A minibinder against a Sporomusa nucleotide-binding domain

The starting design was an 83-residue helical minibinder set against the CobQ/CobB/MinD/ParA nucleotide binding domain-containing protein from Sporomusa. All structures, and every gain, loss or lack of change described here, were computed rather than measured.

Target sequence: MQDTDSPLIQGARIKIFLGEFGSGKTELAVNYALQIKGLGFKTAIVDIDLVKPYFRTRENRSLLEKNGIEVVAPEQRLESADLPVLPHNLTRVLSQPDYQVVMDVGGGMAATVLGQFNELFTNNPYQAMLVVNTCRPFTSTAAAIVELFHCIEHASRLKIAGIISNTNLAGATTEQHIQTGLAITEVAAAQLALPIHCVVIPEWLSGKVSTHYPIFILKPYTQYPWIG

Starting binder sequence: MSFWDALERAAVATAREYAEQHGGDADRQAAAGRRAVRRVRRDDDDDDDDGVDFDDPAAIYERLKEDLPPEVLRNVGMFLYFS

Predicted starting complex, target first:
């Protein structure tokens, strides 16, 4: 069943999540891939975060593969390399029109690496989305979000089609956090002339946040050491 | 921006905000946050890696716990676990 009320399925089959550290783009990408697979699509998830100590896609690899999602990520030995390396199956999954592809692009160097391989994206339509968590110092104001947008667009050479409001403090997230973050994100989106594609709400707050934007319900797969 | 630079900036900003909310010295707390991250970074770069693994967010978190107040630590932990 294609859920026409969900932003998951609308637009290009290649969906690219961009953002800074702490935005929640990796958790969101995992959730997106699992939900797309649950709709009956052939699904691949791509991890371009080649230089960070986070290996959430690695920890989630077993979960994803058990659900029939193809994981395109560096092998463990390549994750320690000094040079940028793209996963060797990237071109294949990007060129297969029956695949839904979810790309998780790390901050910093990873966006620049994508810019070096722009030809992959001129031949394969994509929808890039900026994931914003206003509870983080680097995106806590509309001006900071706008600055981040321009930096990431420049580095990646991708056109960002919209913004995802992902205000989150894990177990400490409140309705007020989400509403305040959305208000800040709205100011940035207006300045950039971009839509807000959706508001991300943790599943335990489902039904407790009122908004006219599409809602994405996030299931937390991460175990936080502070217990929220 | 590198992972370590981002983590340091997050620790500095969070520590400053915490001090301001609690009537403390924001510059002193920001410096403490900076030192905490730089200490962990130095331990990670040591050839005798004795328990700080750059690939292990839990190891980084436990080392920062030694130097940061709980509220600051939790917010910095978001950068380690909610990427």
């Amino acid at each position: 069943m294609q859920d026409t009320d969900s932003p998951l399925i609308q637009g290009a089959r290649i969906k690219i999540f961009l953002g800074e550290f702490g935005s929640g783009k990796t958790e969101l990408a995992v959730n997106y891939a699992l939900q797309i697979k649950g709709l009956g699509f052939k699904t691949a998830i791509v991890d371009i975060d080649l230089v960070k100590p986070y290996f959430r896609t690695r920890e989630n690899r077993s979960l994803l593969e058990k659900n029939g999602i193809e994981v395109v990520a560096p092998e463990q030995r390549l994750e320690s390399a000094d040079l940028p390396v793209l996963p060797h199956n990237l071109t294949r999954v990007l060129s297969q029109p029956d695949y839904q592809v979810v790309m998780d692009v790390g901050g910093g160097m990873a966006a620049t690496v994508l810019g070096q391989f722009n030809e992959l994206f001129t031949n394969n339509p994509y929808q890039a989305m900026l994931v914003v968590n206003t509870c983080r110092p680097f995106t806590s104001t509309a001006a900071a979000i706008v600055e981040l947008f321009h930096c990431i667009e420049h580095a990646s050479r991708l056109k960002i089609a919209g913004i995802i409001s992902n205000t989150n403090l894990a177990g400490a997230t409140t309705e007020q956090h989400i509403q305040t973050g959305l208000a800040i994100t709205e100011v940035a989106a207006a300045q950039l002339a971009l839509p807000i594609h959706c508001v991300v709400i943790p599943e335990w707050l489902s039904g407790k946040v009122s908004t006219h934007y599409p809602i994405f319900i996030l299931k937390p797969y991460t175990q936080y050491p502070w217990i929220g | 921006m590198s992972f370590w630079d981002a983590l340091e900036r997050a620790a500095v900003a969070t520590a400053r905000e915490y001090a301001e909310q609690h009537g403390g010295d924001a510059d002193r707390q920001a410096a403490a946050g900076r030192r905490a991250v730089r200490r962990v970074r130095r331990d990670d770069d040591d050839d005798d890696d004795d328990g700080v693994d750059f690939d292990d967010p839990a190891a980084i978190y436990e080392r920062l716990k030694e130097d940061l107040p709980p509220e600051v630590l939790r917010n910095v932990g978001m950068f380690l676990y909610f990427s």

The binder's first helix lay against target F21, P137 and F138. Its fourth helix reached target R136, L169 and the Y224 to W226 patch, and its tail, F82 and S83, hydrogen-bonded to the backbone of target G24, K25 and T26.

Trial 1 made the edit F79L, which was predicted to be beneficial. In the fourth helix, phenylalanine had touched target F21 and F138, whereas leucine kept only F21. The smaller side chain may have fitted these surroundings more easily, though the contacts alone did not explain the gain. L79 was carried forward.

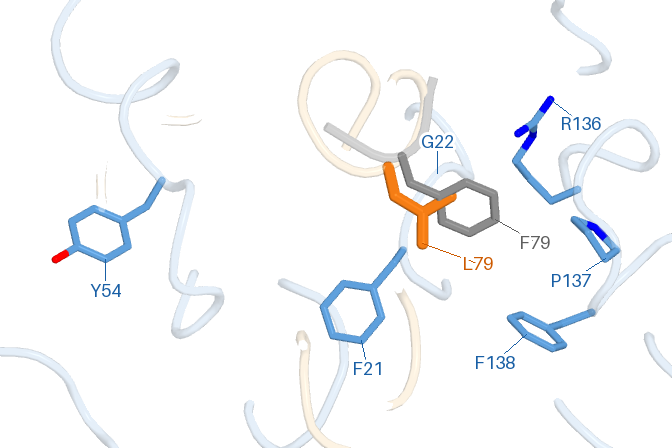
F79L near target F21 and F138, with the old side chain gray, the new one orange and target residues blue. The close-ups each come from a single predicted structure, whose polar contacts are dashed; the text follows the consensus of the predictions, so the two can differ.

With A10D in trial 2, predicted affinity was higher. Alanine in the first helix had only grazed target P137 and F138. Aspartate rested against P137 and formed a salt bridge with target R136, while binder A13 gained contact with F138. Pairing the arginine with an opposite charge probably accounted for the improvement, and D10 was kept.

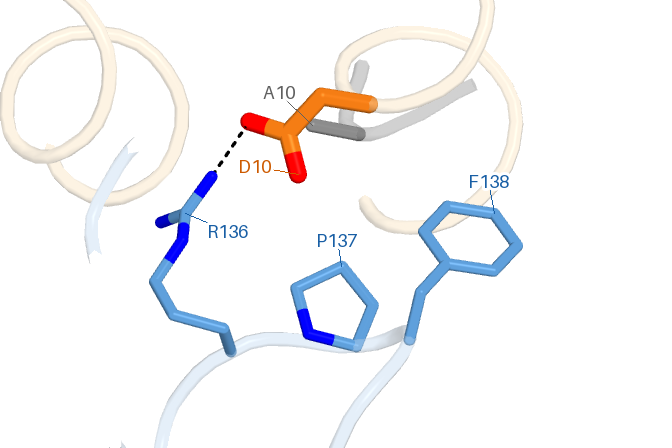
A10D beside target R136, P137 and F138.

Trial 3, D10A+E62R+L79F, was much less likely to bind, by the model, than the best design so far. It undid both earlier gains, removing the bridge to target R136 and the contact of binder A13 with target F138. Position 62 had no lasting target contact with either charge, so the reversals were the likelier cause.

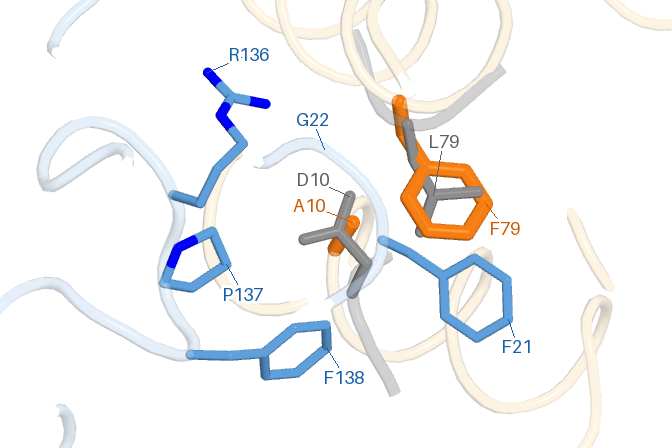
L79F and D10A with target F21, R136, P137 and F138.

In trial 4, M78W+L79I was predicted to be strongly deleterious. Binder M78 had lain against target L169 and W226, and tryptophan spread further, to R136, N168, A170 and Y224. Isoleucine still met target F21. The wider contact did not help, perhaps because a rigid ring fitted less well than flexible methionine, or because β-branched isoleucine suited the helix poorly.

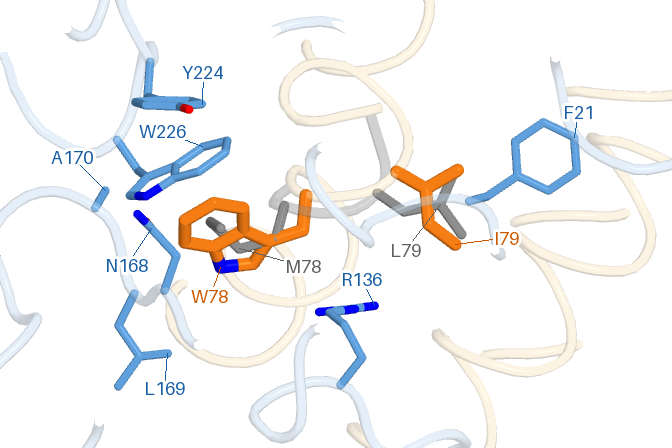
M78W and L79I among target F21, R136, L169 and W226.

Predicted affinity was lower for D53Q+M78L+L80V in trial 5. Leucine at binder position 78 kept target L169 but exchanged W226 for R136, while position 53 stayed away from the target. New hydrogen bonds, from the binder's V80 backbone to target K52 and from binder N75 to the target's C135 backbone, did not compensate. Losing the tryptophan contact may have mattered.

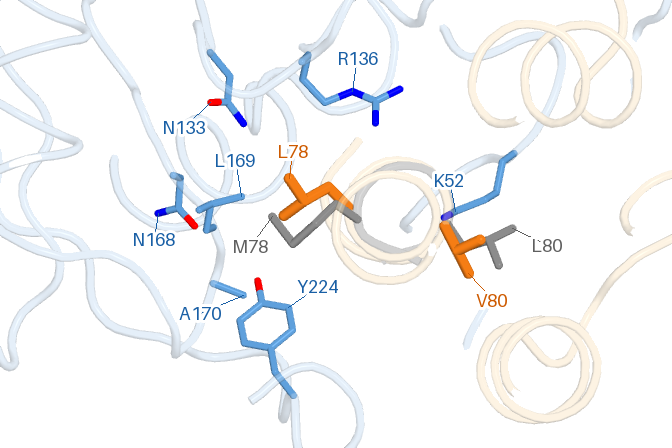
M78L and L80V near target K52, R136 and L169.

Trial 6 introduced L79F+F82M+S83D, and the model made this design more likely to bind. In the binder's tail, methionine gave up much of phenylalanine's broad contact and settled against target G22, G24, A170 and Y224. Serine had bonded backbone to backbone with target G24 to T26, whereas aspartate formed a salt bridge with K25. The restored F79 touched target F21 and K52, and binder E17 reached target P137 and S140.

The new charge pair was an attractive explanation, although no edit was tested alone on this background. All three were retained, suggesting that the preference at position 79 depended on its neighbours.

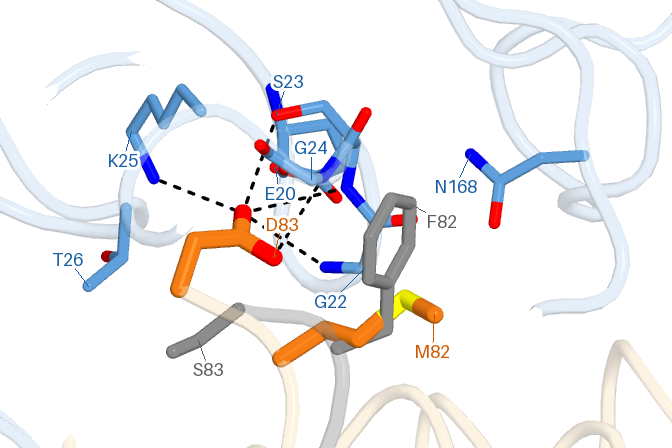
F82M and S83D beside target G22, G24, K25 and T26.

A13S+F54P+Y81R, in trial 7, was predicted to be deleterious. Binder Y81 had lain against target Y224 and P225. Arginine kept Y224 and hydrogen-bonded to target N168 but left P225, and binder R74 and M78 both lost target W226. Serine preserved the contacts of position 13, and proline made no lasting ones. Disturbance of the aromatic patch was a plausible cause.

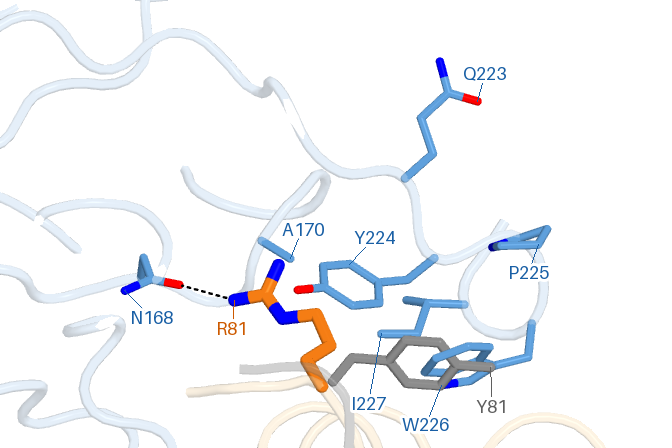
Y81R with target N168, Y224, P225 and W226.

Trial 8 tested Y61M+F79A+D83E, and predicted affinity was far lower. In the third helix, methionine kept target W226 but lost P225. Alanine at position 79 scarcely reached target F21. The longer glutamate lost the salt bridge with target K25 and sat near the like-charged D49. Both reduced nonpolar contact and a misplaced charge could have contributed.

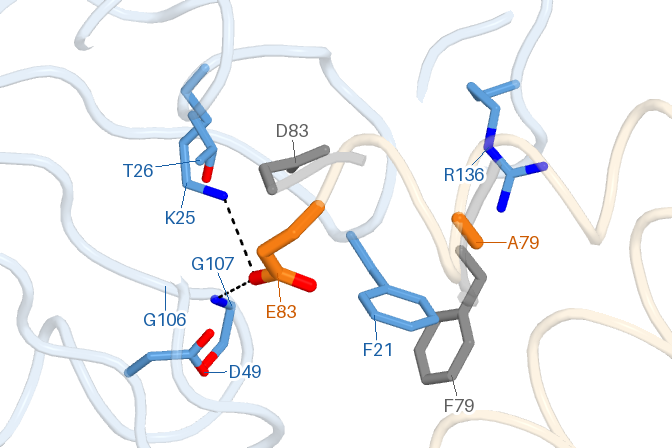
D83E and F79A near target F21, K25 and D49.

The single edit Y81F in trial 9 was predicted to be neutral. Phenylalanine kept target Y224 and P225 and added W226, while a backbone hydrogen bond to target R56 disappeared. The tyrosine hydroxyl therefore seemed dispensable, but the best design so far was left as it was.

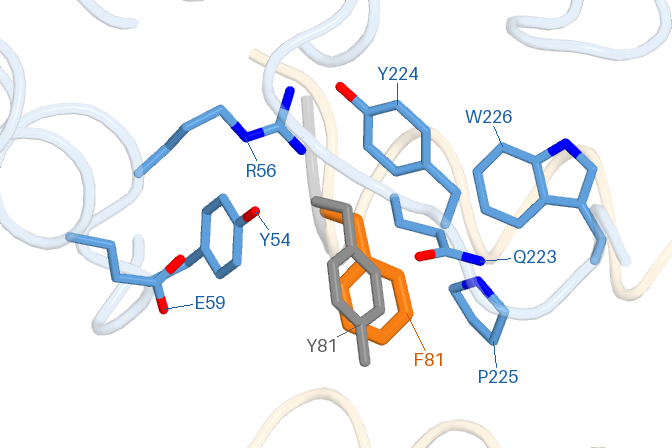
Y81F beside target R56, Y224, P225 and W226.

In trial 10, R9Q+L80H was far less likely to bind, by the model. No reliable placement emerged, so the new contacts were unknown. Binder R9 had formed a salt bridge with target E20 and leaned on F138, and neutral glutamine could not supply that charge. Binder L80 had only brushed the target, yet a polar ring there might also have disturbed the fourth helix.

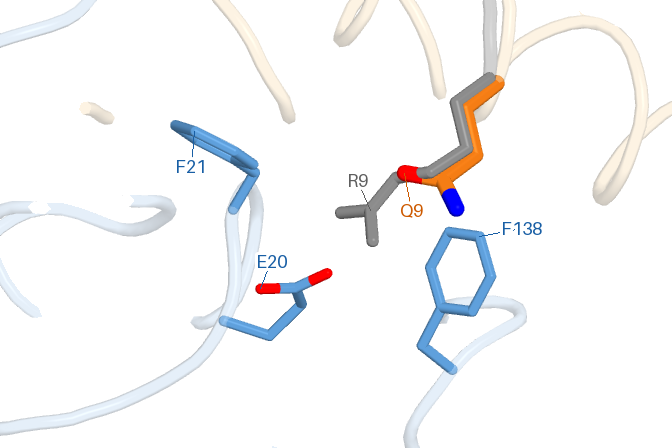
R9Q near target E20, F21 and F138, with the variant laid onto the earlier design's pose.

Trial 11 combined A6L+Y81F and was predicted to be beneficial. Alanine in the first helix had touched only target F21, whereas leucine also reached V51. F81 again lay against target Y224, P225 and W226. Because Y81F alone had been neutral, the gain probably came from leucine covering more nonpolar surface. Both edits went forward.

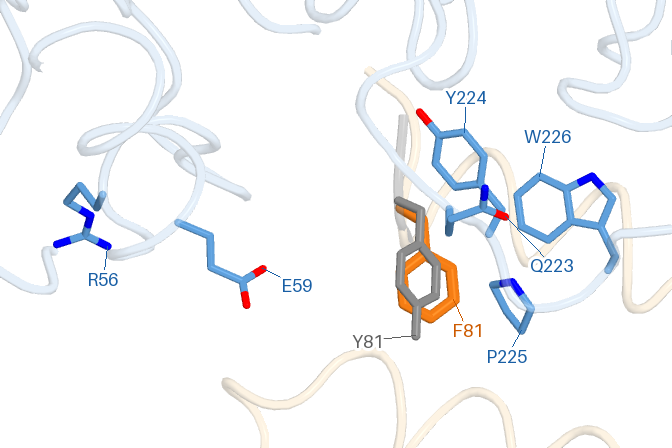
Y81F with target Y224, P225 and W226.

Predicted affinity was much lower with R9Y+F54I+F79Y in trial 12. Tyrosine at binder position 9 kept target F138 but lost the bridge to E20, and the first helix shed contacts with target V51, K52 and F138 at other positions. Y79 made the same contacts as phenylalanine, and position 54 remained off the interface. The missing charge pair was the clearest suspect, though it was not isolated.

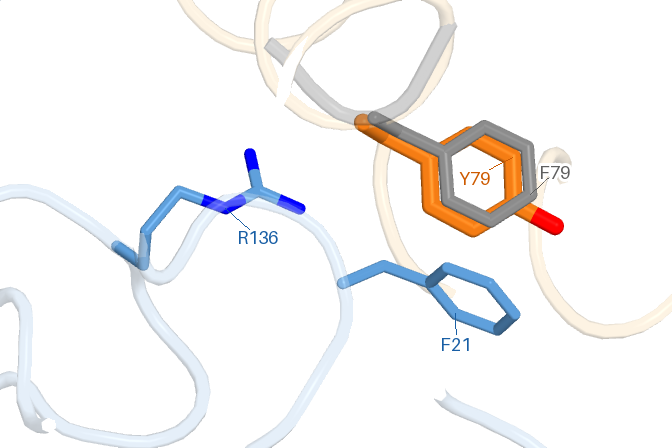
F79Y beside target F21 and R136.

Trial 13, T14S+D27A+A59V, left predicted affinity about the same. Serine in the first helix, like threonine, only skimmed target R136 and P137. Positions 27 and 59, in the second and third helices, had no lasting target contact before or after. None of these edits was adopted.

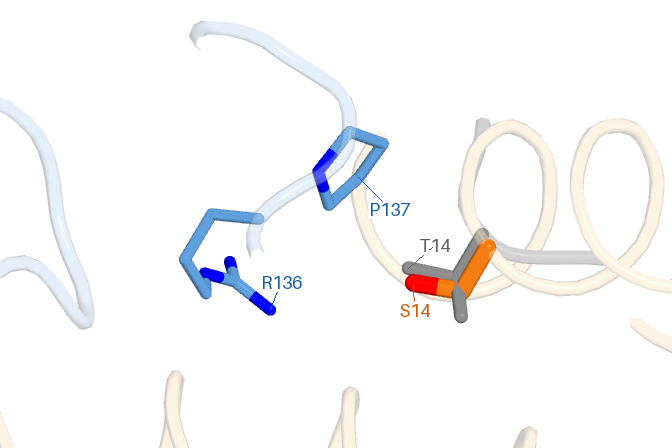
T14S near target R136 and P137.

For M78F+L80H in trial 14, the predicted effect was strongly deleterious, and the model could not place the binder with confidence. Binder M78 had fitted among target R136, L169 and W226, where a stiff ring may have been awkward. However, L80H had now appeared in two variants without a reliable placement, so it was equally suspect.

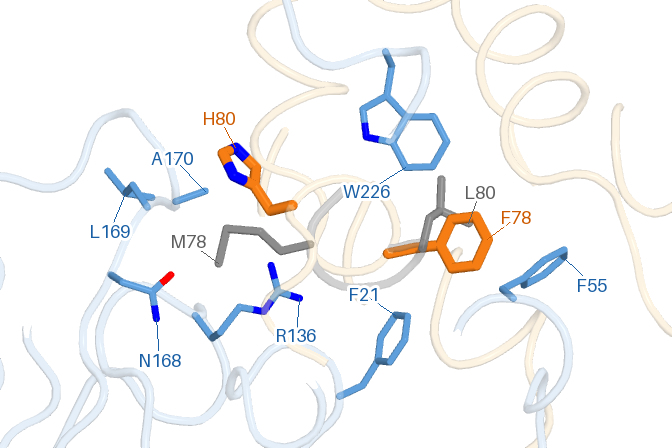
M78F and L80H with target F55, R136, L169 and W226.

R9L+G77P+F81K made the design in trial 15 much less likely to bind, by the model, and its position on the target was uncertain. The edits removed the charge paired with target E20 and the ring lying against target Y224 to W226. They also put proline, which lacks a backbone amide hydrogen, inside the fourth helix. Any of these could have been damaging.

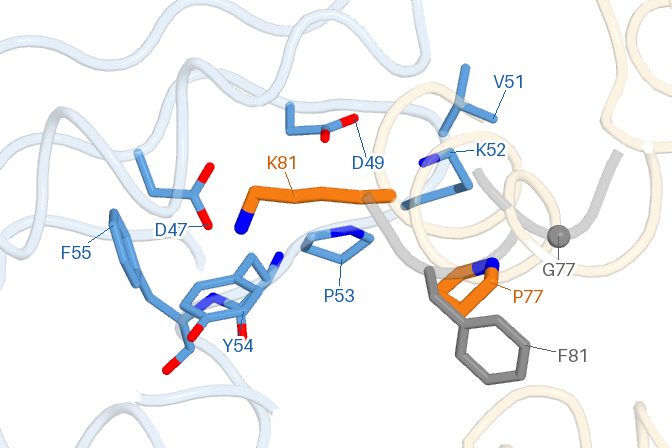
F81K and G77P near target K52, Y54 and F55, with the variant laid onto the earlier design's pose.

Trial 16 made T14S+E17L+Q29E, and predicted affinity was higher. In the first helix, E17 had touched target P137 and hydrogen-bonded to S140, whereas leucine lay against both. S14 remained marginal, and position 29 stayed clear of the target. A nonpolar side chain beside the proline may have been worth more than the hydrogen bond, although E17L was not tested alone. All three edits were kept.

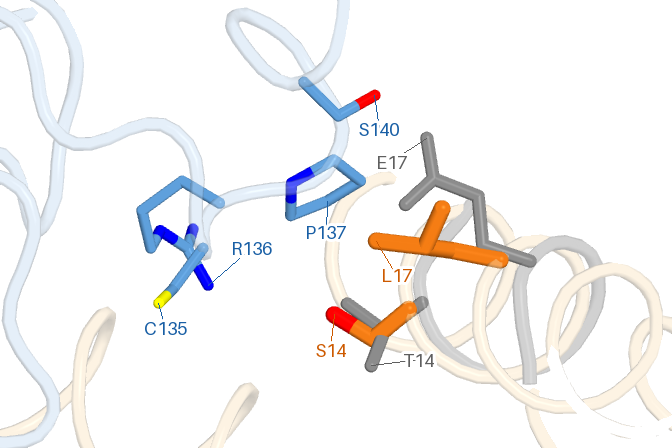
E17L and T14S beside target R136, P137 and S140.

That design was the best overall, with a confidently modelled interface and a predicted affinity far above that of the start. It carried A6L+A10D+T14S+E17L+Q29E+Y81F+F82M+S83D.

Final binder sequence: MSFWDLLERDAVASARLYAEQHGGDADREAAAGRRAVRRVRRDDDDDDDDGVDFDDPAAIYERLKEDLPPEVLRNVGMFLFMD

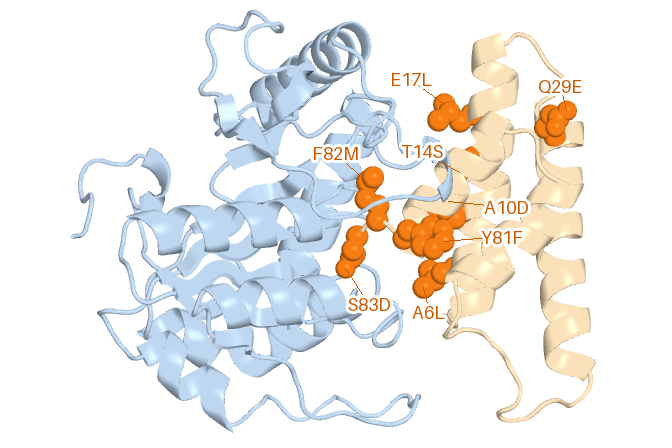
The whole final complex, with the target pale blue, the binder pale orange and side chains that differ from the start as orange spheres.

For this target, the predictions favored nonpolar contact combined with well-placed charges. On the binder's first helix, that meant leucine at 6 against target F21, arginine at 9 for target E20, aspartate at 10 for target R136, and alanine at 13 and leucine at 17 against target P137. On the fourth helix, N75 hydrogen-bonded to target C135 and R136, and flexible M78 lay between target L169 and W226. Position 79 suited leucine or phenylalanine against target F21, depending on context, and position 81 suited an aromatic ring against target Y224 and P225, which binder Y61 also touched. The favored tail placed M82 by target G22 and G24, and a short acid, D83, by target K25 and R56.

The predictions disfavored designs that removed the charges at binder positions 9 or 10, replaced M78, shrank 79 to alanine, put a basic residue at 81 or lengthened the acid at 83. Histidine at 80 and proline at 77 also accompanied large predicted losses. Because these edits came in combinations, each is a caution rather than a separately established rule.